Interviewer: What surface does the binder cover on this bacterial nuclear transport factor 2 family protein?

Designer: A patch of strands, loops and helix, where aromatic and aliphatic side chains lie among acidic residues and glycines.

Interviewer: The target sequence is: MKTLSILLFSLIAFNVFAQKGTVQEKQSFDEYKEVAKALQPYIESAKTGDGKLSRSAFYAHAHVVGSVNGEVYNVTADQFEDIVSEGGPSKNVEHHIAWIDISGPAAAAKVEFYDWGGFRFTDFFVLYKENGKWKISGKVYNSHANN

The starting minibinder, 82 residues long, is: EFDEDDEDDEFDEDDEDDGEYTEDERKIRMMLTPGRVPKGILRRMLKKLRAAKTPEEKEEIMQQALKLARRRQKSLQKAAAQ

Modelled complex:
């Protein structure tokens, strides 16, 4: 009787841990996809030079700070919209999302761009989820003078 | 409200070159765009680059672009600090 009860409790506890793990993994992957989706307007804008598309990925008060060939620029998202539009398309740009790290409504991401305006860029994003929607609150970046 | 002096920086209106840029042209655009270099200056810089016949001439033009980017960045910093 007691040995059966111990086995039953152990079996129930194992199932709870296993079920909790799979639910948590699914929720994490769903959030990863949502953050990656939120980055897509910015990523596509690198190819198209569509500054309004880029801007749509950012919070109203977001900031962009980084360097191009050693010169540092510190701008608002509104100013960055104009910079993207004036820079024009980069037809051959490639990218890869190196990682996304999520903690509840907060996230960070690293994206590598190859041949954006003839440079390689490393972009770091911070994002926040508000009212069910992820937006970029800040981006910092570095350019690589590989050519 | 929005009375920027750079509205007429499109002086070279008809110098269309197929809409395709070489790698060096893309680099000059990327180096000069974050400082909001006027479009007329950018277009003249690109014209110089296209006319360049030797690697040495191209490198000189790239160095001119870098110097311009530095002056623009410094000017923007000075204005922001005041």
């Amino acid at each position: 009787m007691k040995t059966l009860s111990i086995l039953l409790f152990s079996l129930i506890a194992f199932n709870v841990f296993a079920q909790k793990g799979t639910v948590q993994e699914k929720q994490s992957f769903d959030e990863y996809k949502e953050v990656a989706k939120a980055l897509q307007p910015y990523i596509e804008s690198a190819k198209t030079g569509d500054g309004k598309l880029s801007r749509s990925a950012f919070y109203a008060h977001a900031h962009v700070v980084g360097s191009v060939n050693g010169e540092v620029y510190n701008v608002t998202a509104d100013q960055f919209e104009d910079i993207v539009s004036e820079g024009g398309p980069s037809k051959n740009v490639e990218h890869h999302i190196a990682w996304i790290d999520i903690s509840g409504p907060a996230a960070a991401a690293k994206v590598e761009f190859y041949d954006w305006g003839g440079f390689r860029f490393t972009d770091f994003f911070v994002l926040y989820k508000e009212n069910g929607k992820w937006k970029i609150s800040g981006k910092v970046y570095n350019s690589h003078a590989n050519n | 409200e929005f009375d920027e002096d750079d509205e007429d920086d499109e002086f070279d209106e008809d110098d269309e070159d197929d809409g395709e840029y070489t790698e060096d042209e893309r680099k000059i655009r990327m180096m000069l765009t974050p400082g909001r270099v006027p479009k007329g200056i950018l277009r003249r810089m690109l014209k110089k680059l296209r006319a360049a016949k030797t690697p040495e001439e191209k490198e000189e033009i790239m160095q001119q672009a870098l110097k311009l980017a530095r002056r623009r960045q410094k000017s923007l910093q000075k204005a922001a600090a005041q």

What is the evidence?

Designer: The structures and the direction of every binding change are computed predictions, unconfirmed by measurement.

Interviewer: Predict the consequence of arginine in place of Lys27 and isoleucine in place of Pro34, in the binder's first helix.

Designer: Lys27 meets the target's Gly117, Gly118 and Phe119, and Pro34 its Tyr73. Engagement is probably stronger, making this the running best. Arginine adds hydrogen bonds to the target backbone at Gly118 and Ala145, while isoleucine also reaches target Val68, Ile83 and Tyr141. Either could outweigh binder Arg36's lost salt bridges.

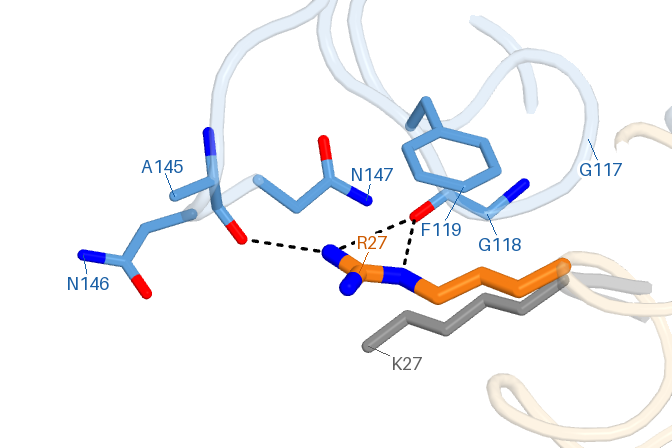
Arginine (orange) in place of Lys27 (gray), with target residues including Gly118 and Phe119 in blue. In every panel, a dashed line is a polar contact in that particular model; some don't hold up in repeat predictions, and the text doesn't count them.

Interviewer: Is binding better with aspartate in place of Met31 and arginine in place of Leu66?

Designer: Met31 rests on target Phe119; Leu66, in the third helix, grazes target Asn69 and Glu71. Predicted binding is far worse. No reliable pose emerges, but a charge beside the aromatic ring may be costly.

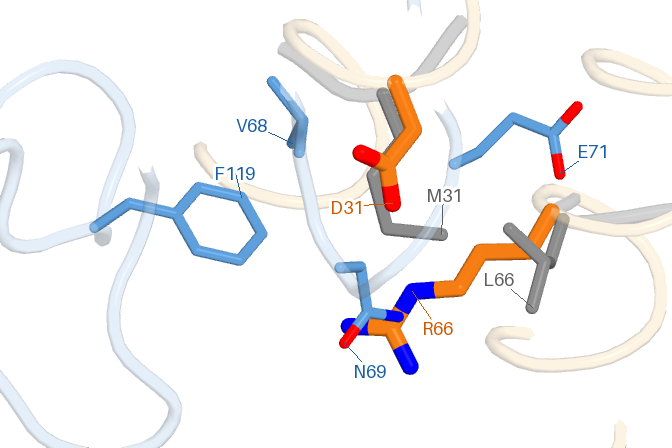
Aspartate 31 and arginine 66, overlaid on the earlier pose, near target Phe119 and Asn69.

Interviewer: What are glutamine in place of Met31 and valine in place of Gly35 likely to do?

Designer: Met31 contacts target Phe119, and first-helix Gly35 skims target Tyr73. Likely nothing much, so the running best stays. Glutamine keeps the Phe119 contact and valine leans against Tyr73; gains and costs may cancel.

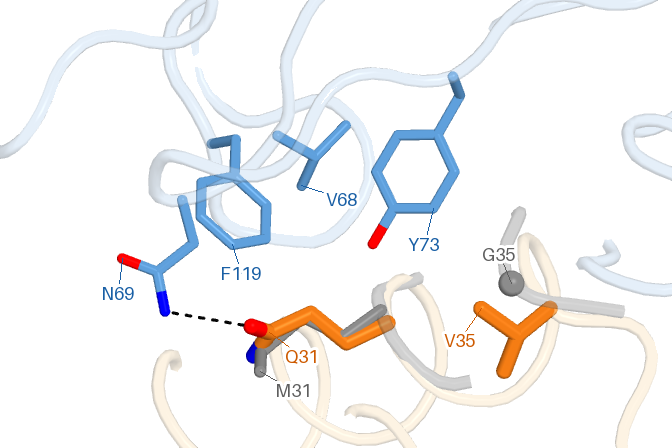
Glutamine 31 and valine 35 with target Phe119 and Tyr73.

Interviewer: Does alanine in place of Gly35, alone, disrupt association?

Designer: Glycine hardly reaches target Tyr73. No, predicted association is promoted, and alanine is carried forward. Its methyl group meets the ring and probably also steadies the helix.

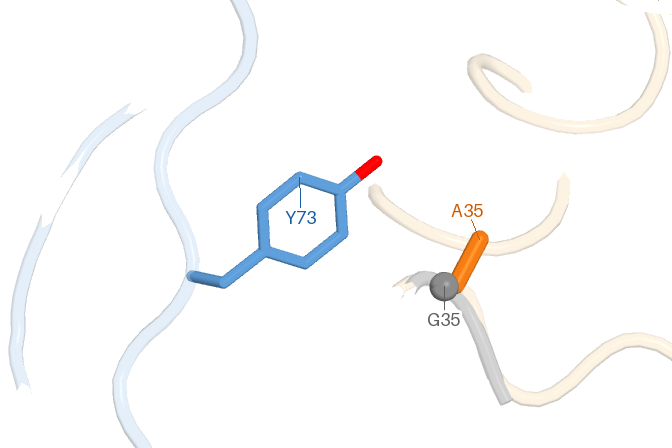
Alanine in place of Gly35 beside target Tyr73.

Interviewer: Predict the consequence of valine in place of Ile34 and isoleucine in place of Ala35.

Designer: Ile34 touches target Val68, Tyr73 and Ile83; Ala35 shares Tyr73. Engagement is probably far weaker. Valine loses Ile83, and binder Arg36 loses its salt bridge to target Glu86. Isoleucine still meets Tyr73 but may be too bulky, though neither replacement is isolated.

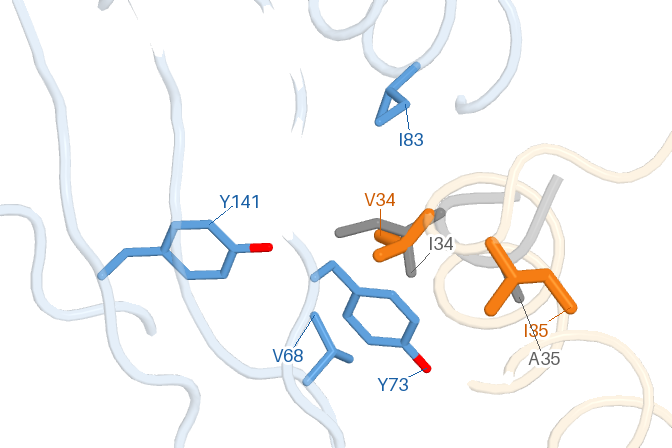
Valine 34 and isoleucine 35 with target Val68, Tyr73 and Ile83.

Interviewer: Is binding better with tryptophan in place of Met31 and asparagine in place of Gln73?

Designer: Met31 lies against target Asn69 and Phe119; third-helix Gln73 meets target Tyr73 and the Val72 backbone. No, it's predicted to be worse. Asparagine adds a hydrogen bond to target Glu71, but binder Arg27, Ile34 and Ala35 lose contacts. Tryptophan, still on Phe119, perhaps shifts the first helix.

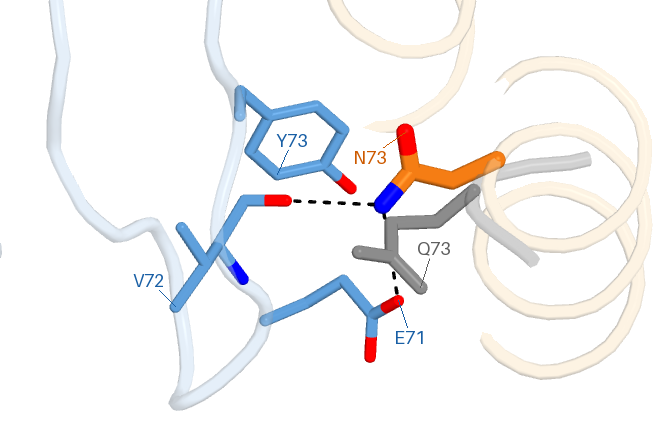
Asparagine in place of Gln73 with target Glu71, Val72 and Tyr73.

Interviewer: What's asparagine in place of Gln73 likely to do alongside lysine in place of Arg29?

Designer: First-helix Arg29 hydrogen-bonds to the target backbone at Gly87, as Gln73 does at Val72. They are expected to enhance binding, and both are kept. Lysine only brushes the target, while asparagine again adds target Glu71. That suggests asparagine helps and tryptophan was the earlier liability, without proving either.

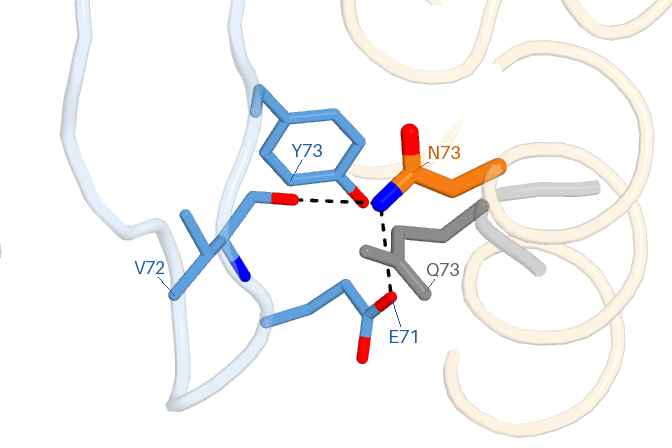
Asparagine 73 beside target Glu71, Val72 and Tyr73.

Interviewer: Do asparagine in place of Ile34 and methionine in place of Arg70 disrupt association?

Designer: Ile34 covers target Val68, Tyr73 and Ile83; third-helix Arg70 forms a salt bridge with target Glu71. Yes, severely, in the prediction. There is no trustworthy pose, but placing an amide in a greasy patch and removing a charge pair could both hurt.

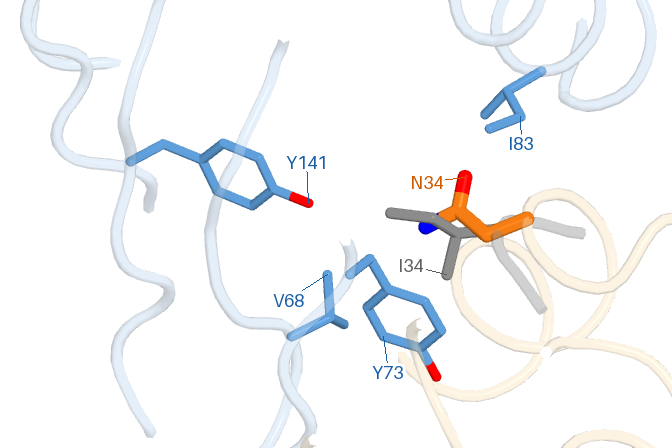
Asparagine in place of Ile34, overlaid on the earlier pose, near target Val68, Tyr73 and Ile83.

Interviewer: Predict the consequence of glutamine in place of Leu66 and arginine in place of Lys74.

Designer: In the third helix, Leu66 grazes target Asn69 and Lys74 has no lasting partner. Engagement is probably stronger, and this variant becomes the running best. Glutamine hydrogen-bonds to Asn69's side chain and backbone, and arginine pairs with target Glu71. Both plausibly suit this polar stretch.

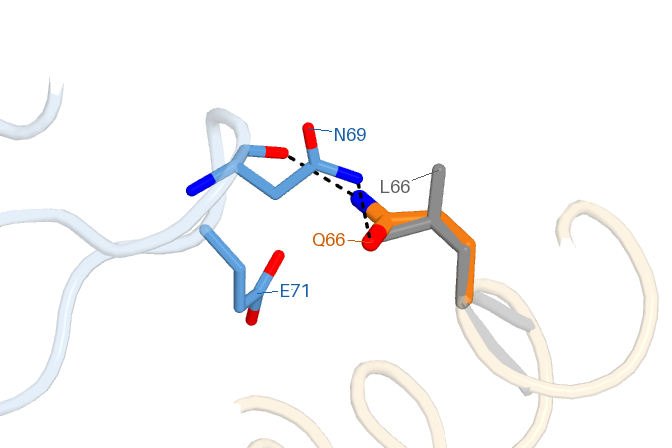
Glutamine in place of Leu66 with target Asn69 and Glu71.

Interviewer: Is binding better with valine in place of Arg27 and lysine in place of Arg36?

Designer: Arg27 bonds to the target backbone at Gly117 and Gly118; Arg36, in a loop, meets target Ile83 and Glu86. No, predicted binding is far worse. Valine stays in contact without those hydrogen bonds, and lysine keeps the Glu86 salt bridge but loses Ile83. Either loss could matter.

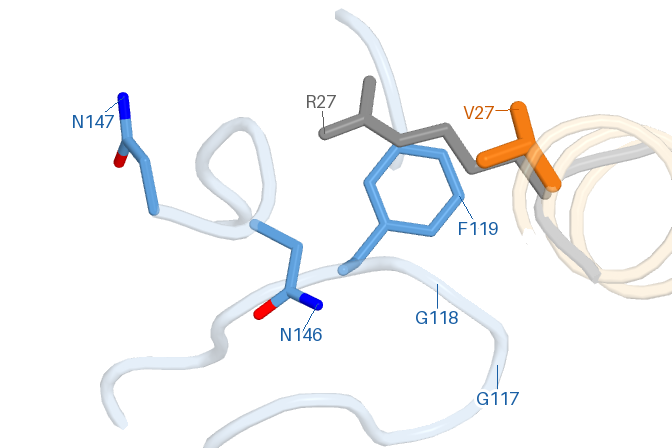
Valine in place of Arg27 with target Gly117, Gly118 and Phe119.

Interviewer: What's methionine in place of Ile34 likely to do?

Designer: Isoleucine sits against target Val68, Tyr73 and Ile83. Little change is expected, so it stays. Methionine loses Ile83, and binder Ala35 leaves Tyr73, yet another sizeable hydrophobic side chain apparently suffices.

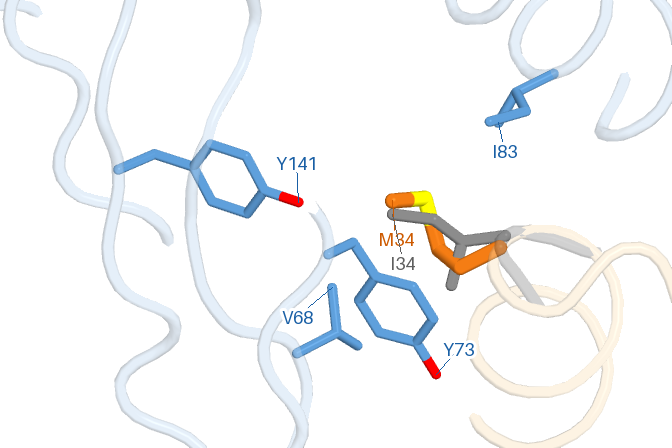
Methionine in place of Ile34 with target Val68, Tyr73 and Ile83.

Interviewer: Does alanine in place of Thr33 disrupt association?

Designer: This first-helix threonine nestles against Ile83, Glu86 and Gly87 of a target helix. Yes, modelled association weakens. Alanine retains only Glu86, probably being too small to fill the space.

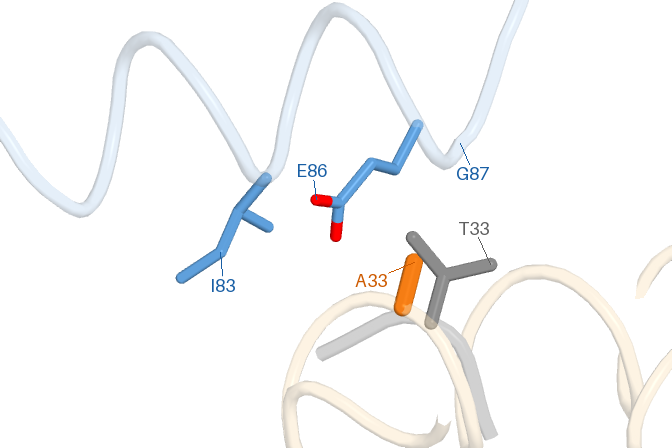
Alanine in place of Thr33 with target Ile83, Glu86 and Gly87.

Interviewer: Predict the consequence of glutamine in place of Arg27 and asparagine in place of Met30.

Designer: Arg27 holds the target's glycine loop; first-helix Met30 touches target Trp116, Gly117, Phe119 and Phe121. Engagement is probably weaker. Glutamine loses the backbone bond to Gly117. Asparagine gains a bond there but gives up Trp116 and Phe121, plausibly a poor trade on an aromatic surface.

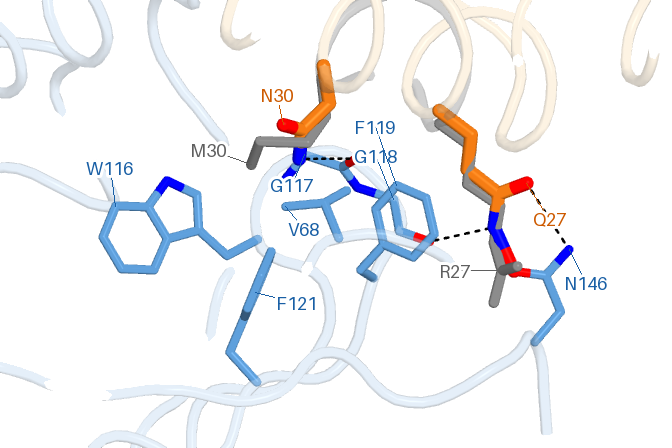
Glutamine 27 and asparagine 30 with target Trp116, Gly117, Phe119 and Phe121.

Interviewer: Is binding better with lysine in place of Arg27 and glutamine in place of Asn73?

Designer: Arg27 hydrogen-bonds to target Gly117 and Gly118, and Asn73 to target Glu71 and Val72. No, restoring these starting residues is predicted to be worse. Of those bonds only Val72's survives, which likely explains the decline.

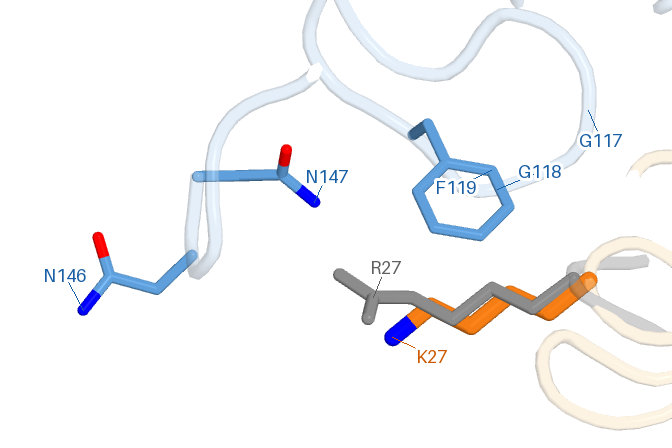
Lysine in place of Arg27 with target Gly117, Gly118 and Phe119.

Interviewer: What's asparagine in place of Glu10 likely to do?

Designer: Glu10 occupies a binder loop without persistent target contact. Likely nothing, and it isn't kept. Asparagine finds no partner either, presumably lying too far away.

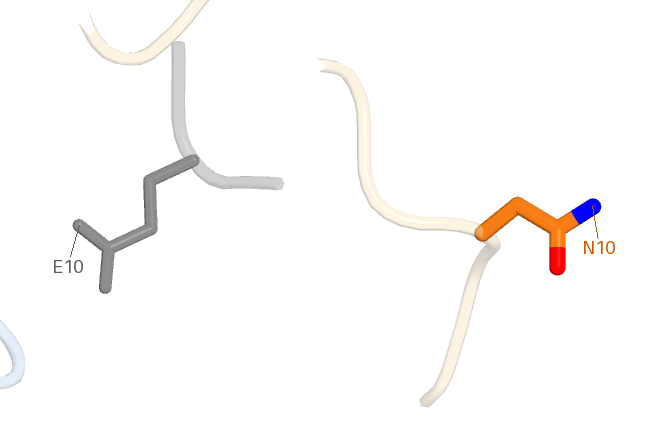
Asparagine in place of Glu10, the old binder overlaid on the new pose, with no target residue close enough to draw.

Interviewer: Do glutamate in place of Arg26 and aspartate in place of Met31 disrupt association?

Designer: First-helix Arg26 forms a salt bridge with target Asp115; Met31 touches target Asn69 and Phe119. Yes, predicted association is badly disrupted. Without a dependable pose, repulsion from Asp115 and a charge against Phe119 are only plausible explanations.

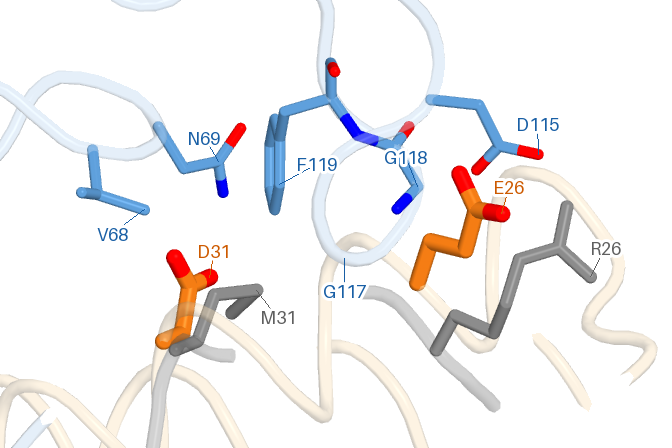
Glutamate 26 and aspartate 31, overlaid on the earlier pose, near target Asp115 and Phe119.

Interviewer: Which design is best overall?

Designer: The variant carrying Arg27, Lys29, Ile34, Ala35, Gln66, Asn73 and Arg74. It is predicted to bind far better than the start, with a confidently modelled interface.

Its sequence is: EFDEDDEDDEFDEDDEDDGEYTEDERRIKMMLTIARVPKGILRRMLKKLRAAKTPEEKEEIMQQAQKLARRRNRSLQKAAAQ

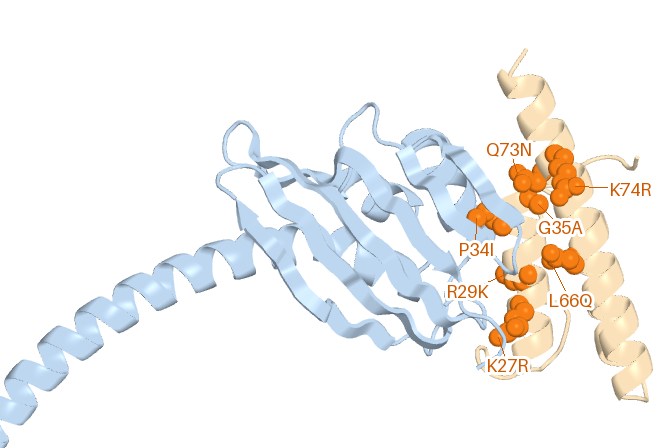
The final complex, target pale blue and binder pale orange, with changed side chains as orange spheres.

Interviewer: What does this target want from a binder?

Designer: The predictions favor a largely hydrophobic first-helix face. Binder Met30 and Met31 cover the aromatic surface around target Phe119, and Thr33 fits against the target helix. A sizeable nonpolar residue at binder position 34 and a small alanine at 35 meet target Tyr73.

Around that face they favor binder arginines: Arg27 for the glycine loop's backbone, Arg26 for target Asp115, Arg36 for target Glu86, and Arg70 and Arg74 for target Glu71. Binder amides at 66 and 73 bond to target Asn69 and Glu71, respectively.

In the binder, they disfavor shrinking Thr33 and, judging only from paired replacements, acids at 26 or 31, asparagine at 30 or 34, tryptophan at 31, valine at 34 beside isoleucine at 35, and giving up Arg27.